# Nanobody designs against a bacterial YncE family protein

Target, YncE family protein: MLLAFMPVATAQAKVDWEVSSAVQLDETPIDIAQTQGGDLTFLLTDEAKVVIYSAAGKIVGTIPVDPSVTDIAVSAKGEQLYLINSKRKTLQTVDINFIVEINAGDSPFLGPAGAKVVLAVFSDFQ

Starting nanobody, numbered sequentially along the chain: EVQLVESGGGLVQAGGSLRLSCVASGIIVADYSLAWYRQPPGNERDWVATIYEDDIQYADSVKGRFTVSRDNAKNTLYLQMNSLEPEDTATYYCWDYWDMIWGQGTLVTVSS

Structure prediction before any mutation:
């Protein structure tokens, strides 16, 4: 009597991956944070700033930060930026409003004026 | 209210020197993390230097040429700029990291 051994197929979760993008930066990146949904990306650099990128990779704004800031985090909508300064033992919360400036540089006869996004920063801690 | 007022900008020949001042009110300069930034024509504001207590940090482009100092009796921050180059042409700003406040800026023009 021949016994056939049938292998048992088991379904396992699998991770598959590929590179979607790679960028050479002009400044040393220190830390990164992203909003829920990926609308905005915040990049802490060694030039004492946080650069805010749109999903398309366009710079939305910059925030000057103490060069001793070591880590950042952002709220789900990007309306709060958390700055951790390990050397100075501080946590600073920066409130961010995303402002659309209506710029009337062109004649109304030629069409609507362009919109400009301007980052306004508010501090809520000492 | 916190206020920062820069002064001392002007026209200077390449290789020359200039000292900028930032007079503060509403804060005590000795107790704050303060910085110099600069905005070249048509460009973004770039970090120049930061001072907090005895910790002073400089951007690589200005190390050895620029010196930050303060006079606590006058509540004033200084930027001594030596060996100036045309690329140093910019509006220079004083910055308060804690209150997130800029000064009005002072223009430095370095001619060839």
């Amino acid at each position: 009597m021949l016994l056939a051994f049938m292998p048992v197929a088991t379904a396992q979760a699998k991770v598959d991956w590929e590179v979607s993008s790679a960028v050479q930066l002009d400044e040393t990146p220190i830390d990164i944070a992203q909003t829920q949904g990926g609308d905005l990306t915040f990049l802490l650099t060694d030039e004492a700033k946080v650069v805010i990128y749109s999903a398309a990779g366009k710079i939305v704004g910059t925030i000057p930060v103490d060069p001793s800031v070591t880590d950042i985090a952002v709220s789900a909508k990007g309306e709060q930026l958390y700055l951790i300064n390990s050397k100075r033992k501080t946590l600073q919360t920066v409130d961010i409003n995303f402002i659309v400036e209506i710029n009337a540089g062109d004649s109304p006869f030629l069409g609507p004026a362009g919109a400009k996004v301007v980052l306004a920063v508010f501090s809520d801690f000492q | 209210e916190v206020q920062l007022v820069e002064s001392g900008g002007g026209l200077v020949q390449a290789g020359g020197s200039l000292r900028l001042s930032c007079v503060a009110s509403g804060i005590i300069v000795a107790d704050y993390s303060l910085a110099w930034y600069r905005q070249p024509p048509g460009n973004e504001r770039d970090w120049v230097a930061t001072i907090y207590e005895d910790d002073i940090q400089y951007a690589d482009s200005v190390k050895g040429r620029f010196t930050v100092s303060r006079d606590n009796a006058k509540n004033t921050l200084y930027l001594q700029m030596n060996s100036l180059e045309p690329e140093d042409t910019a509006t220079y700003y004083c910055w308060d990291y804690w209150d997130m406040i800029w000064g009005q800026g002072t223009l430095v023009t370095v001619s060839s």

All structures and binding effects described here were computed, and experiments might show otherwise.

## Design 1

With leucine in place of Tyr52 in CDR2, the nanobody was predicted to bind worse than its parent, the starting design. The tyrosine had rested against target Arg88. The mutant could not be placed reliably, but a flat aromatic ring plausibly suits arginine's guanidinium group better than a branched aliphatic chain does.

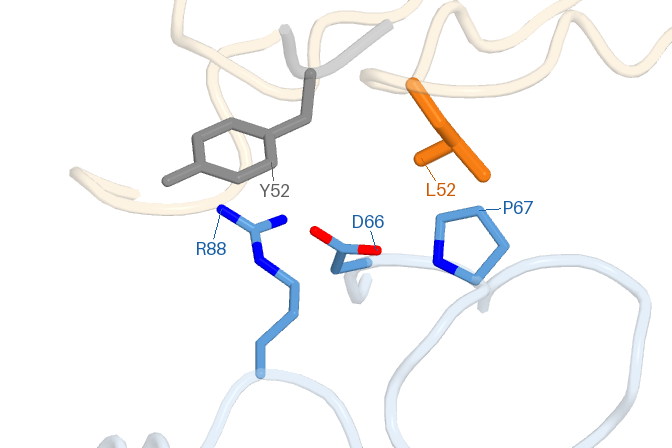
Leucine (orange) in place of Tyr52 (gray), with target residues Asp66, Pro67 and Arg88 (blue). Here and below, any dashes link polar atoms that lie close in one sampled model; the text follows the consensus of the predictions, so the two can differ.

## Design 2

Phenylalanine in place of Ala59 (CDR2) and arginine in place of Asp99 (CDR3) gave better predicted binding, and this design became the parent. Ala59 had only grazed target Glu47, whereas the ring packed against it. Asp99 had brushed target Ser123, and arginine found no lasting partner. Binder Trp98 lost its backbone hydrogen bond to Ser123, and binder Met100 left target Val121. The added packing may have helped, though neither mutation was made alone.

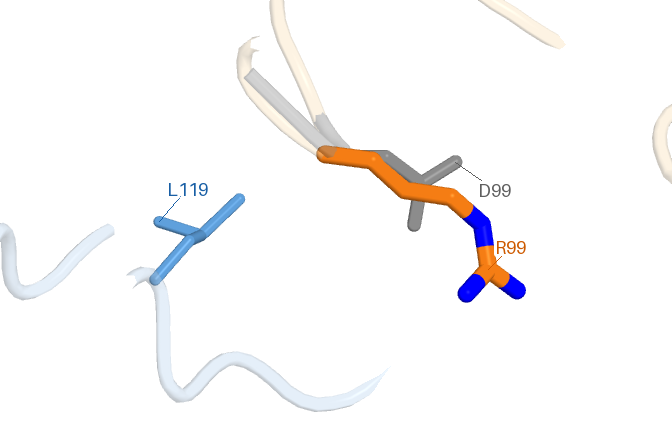
Arginine in place of Asp99 near target Leu119, with the old binder superimposed on the new pose.

## Design 3

This design combined histidine in place of Tyr52, glutamate in place of Gln57, alanine in place of Phe59 and phenylalanine in place of Tyr97. It was predicted to bind far worse. In the parent, the CDR2 residues had met target Arg88, Pro67 with Ser68, and Glu47, respectively, while Tyr97 in CDR3 lay along target Pro64 to Pro67. No dependable pose emerged, and no single mutation could be blamed.

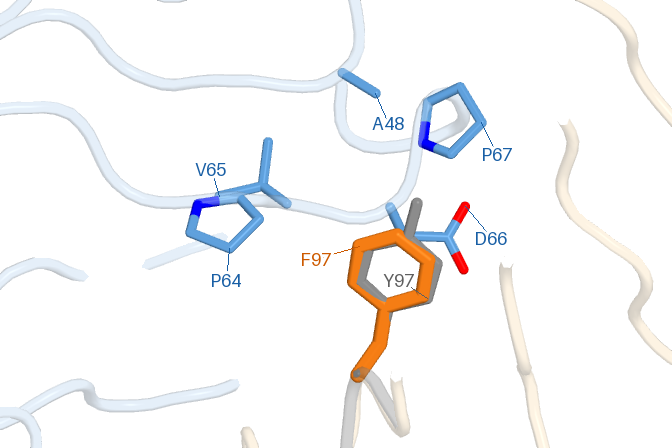
Phenylalanine in place of Tyr97, overlaid on the parent's pose beside target Ala48 and Pro64 to Pro67.

## Design 4

Glutamate in place of Phe59 was predicted to bind worse. Packing against target Glu47 disappeared, and hydrogen bonds gained from binder Tyr32 and Ser33 to target Thr90 and Arg88, respectively, did not compensate. A carboxylate was probably a poor neighbor for the acidic Glu47.

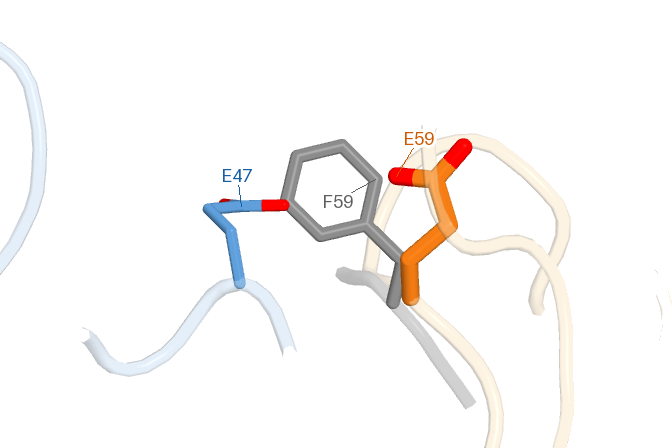
Glutamate in place of Phe59, with target Glu47.

## Design 5

Asparagine in place of Tyr97 improved predicted binding and was carried forward. The tyrosine had spread across target Pro64, Val65, Asp66 and Pro67. Asparagine packed only on Asp66, but added a hydrogen bond to its backbone and kept the main-chain bond to target Gln92. A compact, neutral amide apparently suited this loop better than a broad ring.

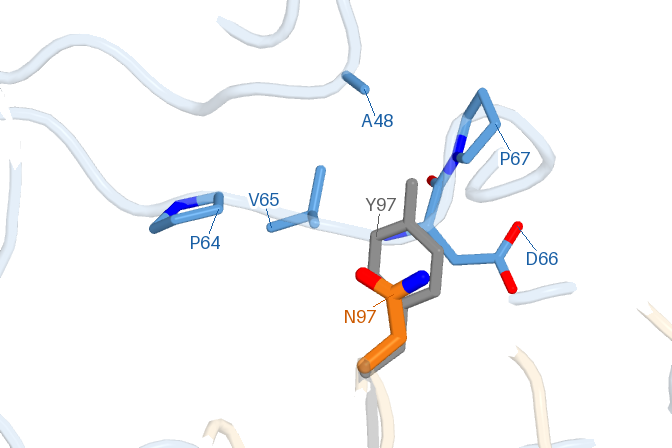
Asparagine in place of Tyr97, with target Ala48 and Pro64 to Pro67.

## Design 6

With aspartate in place of Asn97, the design was predicted to bind far worse, and its position on the target became uncertain. Aspartate is nearly the same size, but lacks the amide's hydrogen-bond donor and would bring negative charge against target Asp66. Repulsion was a likely cause.

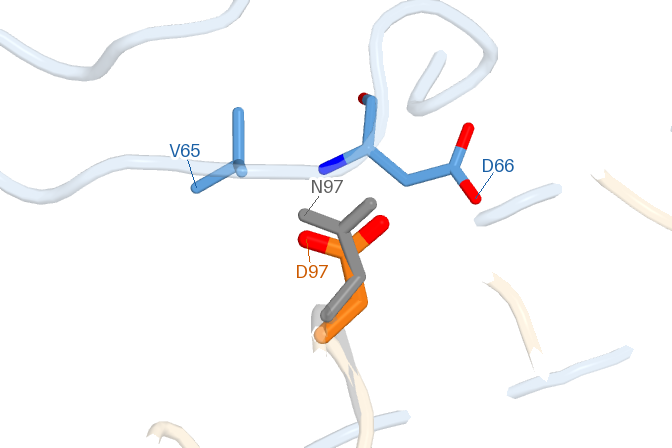
Aspartate in place of Asn97, overlaid on the parent's pose beside target Val65 and Asp66.

## Design 7

Tyrosine in place of Ser33 (CDR1) and tyrosine in place of Met100 (CDR3) made predicted binding far worse. Tyr33 preserved serine's hydrogen bond to target Asp66 and added packing on Asp66 and Arg88. Tyr100 traded target Val94 for Pro64 and Phe122, hydrogen-bonding to the Pro64 backbone. Binder Tyr37 and Trp95 gained contacts with target Val65, while Asn97 lost its bond to the Asp66 backbone. These mostly richer contacts did not explain the decline.

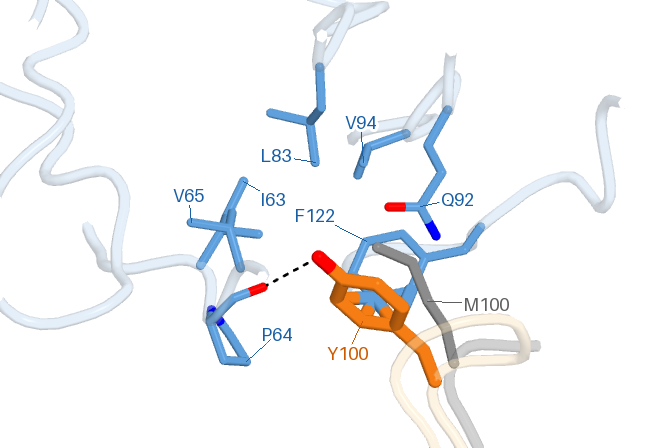
Tyrosine in place of Met100, with target residues including Pro64, Val94 and Phe122.

## Design 8

The nanobody carrying methionine in place of Ser33 and histidine in place of Trp98 (CDR3) was predicted to bind far worse. Methionine lacks the hydroxyl that had bonded to target Asp66, and histidine offers less surface than the indole that had covered target Thr90 and Gln92. Either loss could have mattered, but no trustworthy pose was available.

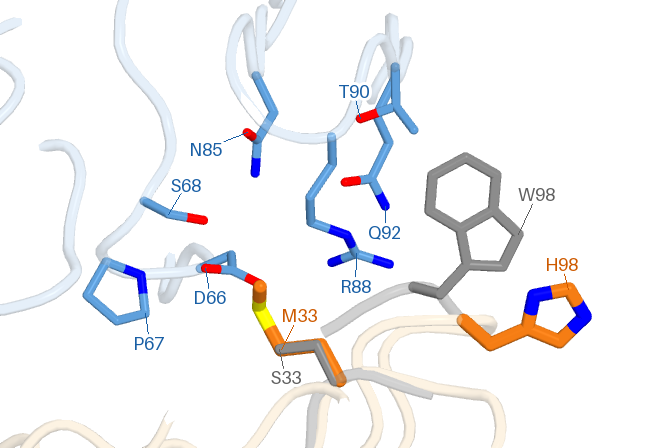
Histidine in place of Trp98 and methionine in place of Ser33, overlaid on the parent's pose near target Asp66, Arg88, Thr90 and Gln92.

## Design 9

Aspartate in place of Ser33, aspartate in place of Tyr52, histidine in place of Gln57 and tyrosine in place of Asn97 together gave far worse predicted binding. The replaced residues had contacted target Asp66, Arg88, Pro67 and Gln92. An acid at position 33 may have repelled Asp66, although the unresolved pose and simultaneous mutations left this open.

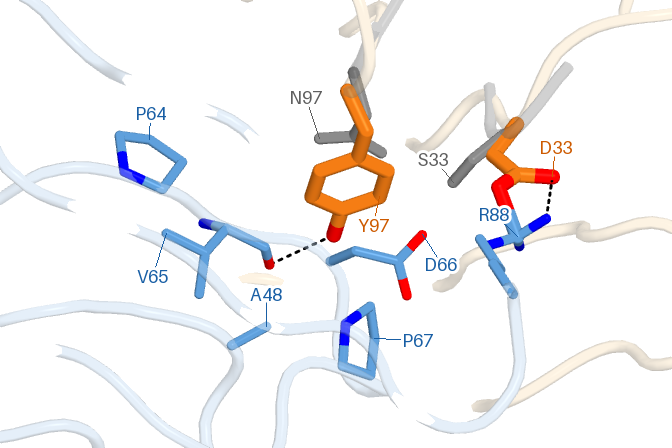
Tyrosine in place of Asn97 and aspartate in place of Ser33, with target Ala48, Pro64 to Pro67 and Arg88.

## Design 10

Isoleucine in place of Thr50 (CDR2) was predicted to bind far worse. Threonine had packed on target Pro67, and the mutant had no convincing pose. Although a hydrophobic side chain might seem suited to proline, the site may have had little room for anything larger, or may have needed the hydroxyl.

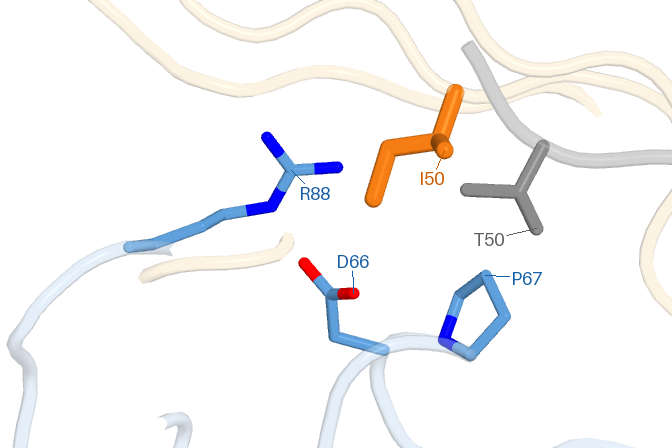
Isoleucine in place of Thr50, with target Asp66, Pro67 and Arg88.

## Design 11

The mutations were methionine in place of Tyr52, isoleucine in place of Asp55 (CDR2), tyrosine in place of Phe59 and glycine in place of Asn97. Predicted binding was far worse, with no settled pose. The design gave up the ring against target Arg88, a salt bridge from Asp55 to target Lys87, and the amide against target Asp66, while altering the ring on target Glu47. Their separate effects could not be distinguished.

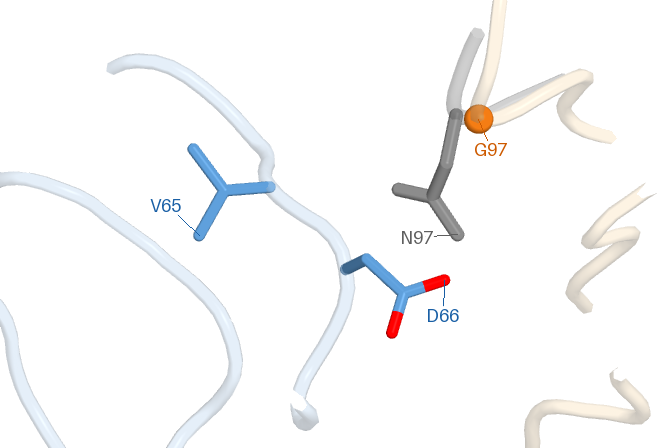
Glycine in place of Asn97, with target Val65 and Asp66.

## Design 12

Given glutamine in place of Asp55 and serine in place of Met100, the nanobody was predicted to bind far worse and could not be positioned with confidence. Neutral glutamine cannot form a salt bridge with target Lys87, and serine was probably too short and polar to replace methionine against target Val94.

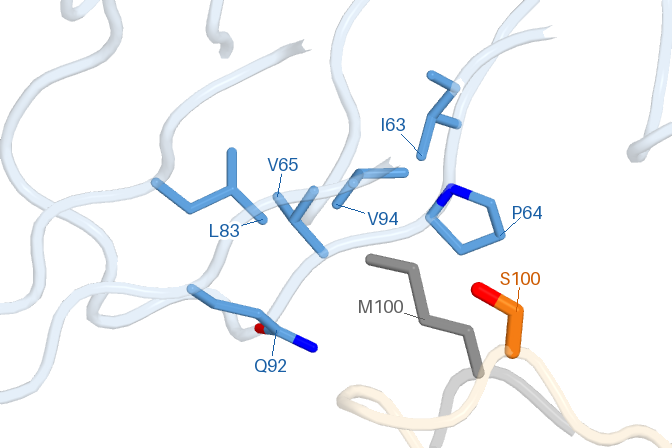
Serine in place of Met100, overlaid on the parent's pose near target Pro64, Leu83, Gln92 and Val94.

## Design 13

Histidine in place of Asp55 led to far worse predicted binding. No reliable pose was found, but this lone mutation removed the carboxylate paired with target Lys87, suggesting that negative charge mattered here.

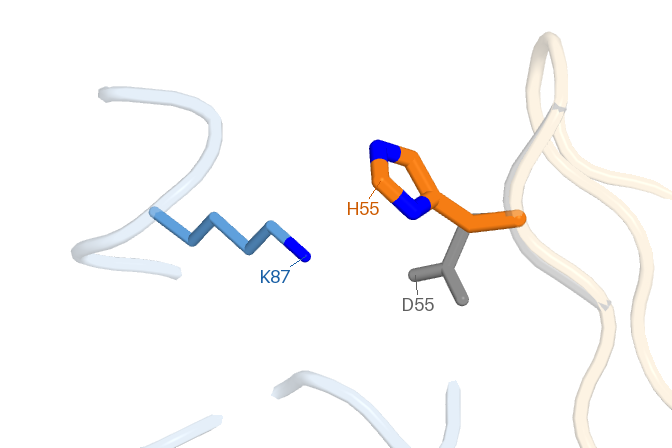
Histidine in place of Asp55, overlaid on the parent's pose beside target Lys87.

## Design 14

This design carried glutamate in place of Ala30 (CDR1), glutamate in place of Asp55, leucine in place of Ile56 (CDR2) and phenylalanine in place of Trp95 (CDR3). It was predicted to bind better and became the parent. The longer acid at position 55 formed its salt bridge with target Arg88 instead of Lys87. Phe95 packed on target Pro64, as tryptophan had, and positions 30 and 56 made no persistent contact before or after. Binder Asn97 lost its hydrogen bond to the target Asp66 backbone, so that bond was apparently dispensable. The gain could not be assigned to one mutation.

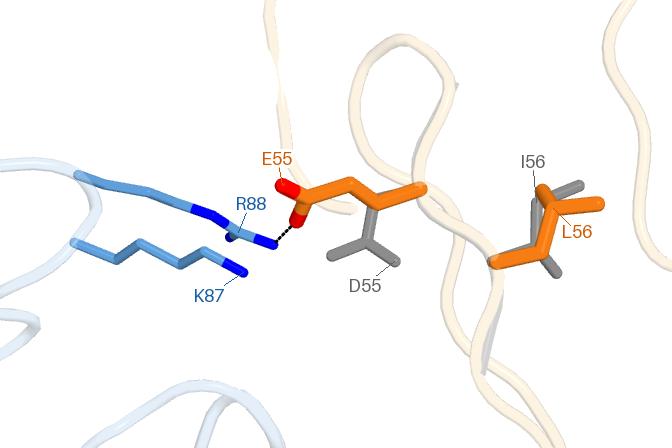
Glutamate in place of Asp55 and leucine in place of Ile56, with target Lys87 and Arg88.

## Design 15

Glutamine in place of Thr50, together with glycine in place of Asn97, was predicted to bind far worse. The pose was indeterminate. Glutamine, like isoleucine earlier, may have been too large beside target Pro67, while glycine removed the side chain that had packed on target Asp66.

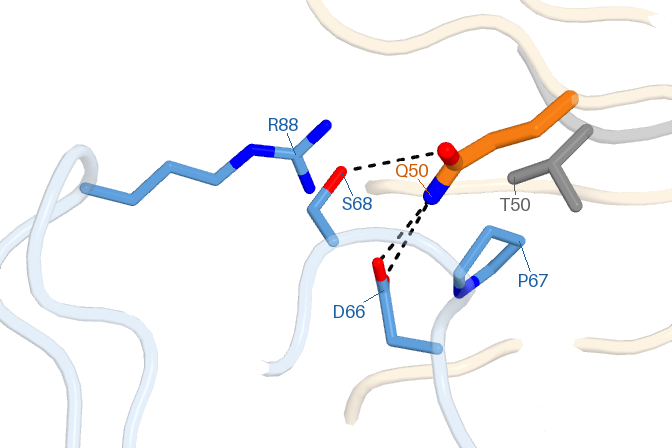
Glutamine in place of Thr50, with target Asp66, Pro67, Ser68 and Arg88.

## Design 16

With aspartate in place of Glu55 and aspartate in place of Arg99, predicted binding was worse. The salt bridge returned from target Arg88 to Lys87, and binder Gln57 gained a hydrogen bond to target Ser68. Neither residue at position 99 held a stable contact. Pairing with Arg88 may have been preferable, but an effect of the charge reversal at 99 could not be excluded.

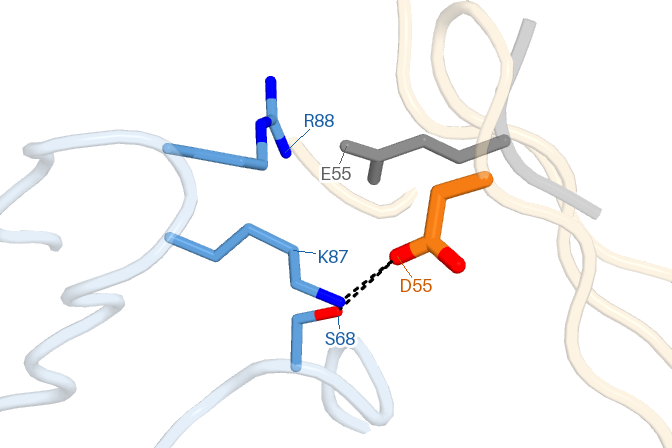
Aspartate in place of Glu55, with target Ser68, Lys87 and Arg88.

## Overall best design

Design 14, which inherited the mutations of designs 2 and 5, was the best. It had a confidently modelled interface and was predicted to bind far better than the starting nanobody.

Its sequence: EVQLVESGGGLVQAGGSLRLSCVASGIIVEDYSLAWYRQPPGNERDWVATIYEDELQYFDSVKGRFTVSRDNAKNTLYLQMNSLEPEDTATYYCFDNWRMIWGQGTLVTVSS

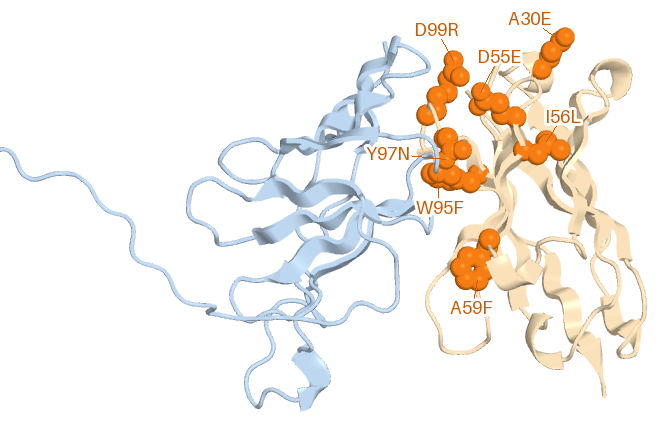
The final complex, with the target pale blue, the binder pale orange and side chains differing from the start as orange spheres.

## What the predictions favored

The interface centered on target Pro64 to Pro67. Binder Phe95 and the framework aromatics Tyr37 and Trp102 packed on Pro64, while Trp47, Thr50 and Gln57 met Pro67. Tyr37 and Trp47 also reached target Ala48, and Trp98 and Met100 covered target Thr90, Gln92 and Val94. Of these binder residues, only Thr50 was varied alone.

The predictions favored small, neutral polar side chains around the target's Asp66–Pro67 loop: asparagine at binder position 97, threonine at 50 and, less certainly, serine at 33. They favored an aromatic ring at 52 against target Arg88, phenylalanine at 59 against target Glu47, and an acid at 55 beside target Lys87 and Arg88, with glutamate in the best design.

They argued against acids at 59 or 97, which faced target acids, against enlarging Thr50, and against removing the charge at 55. Additional contacts alone did not ensure better predicted binding.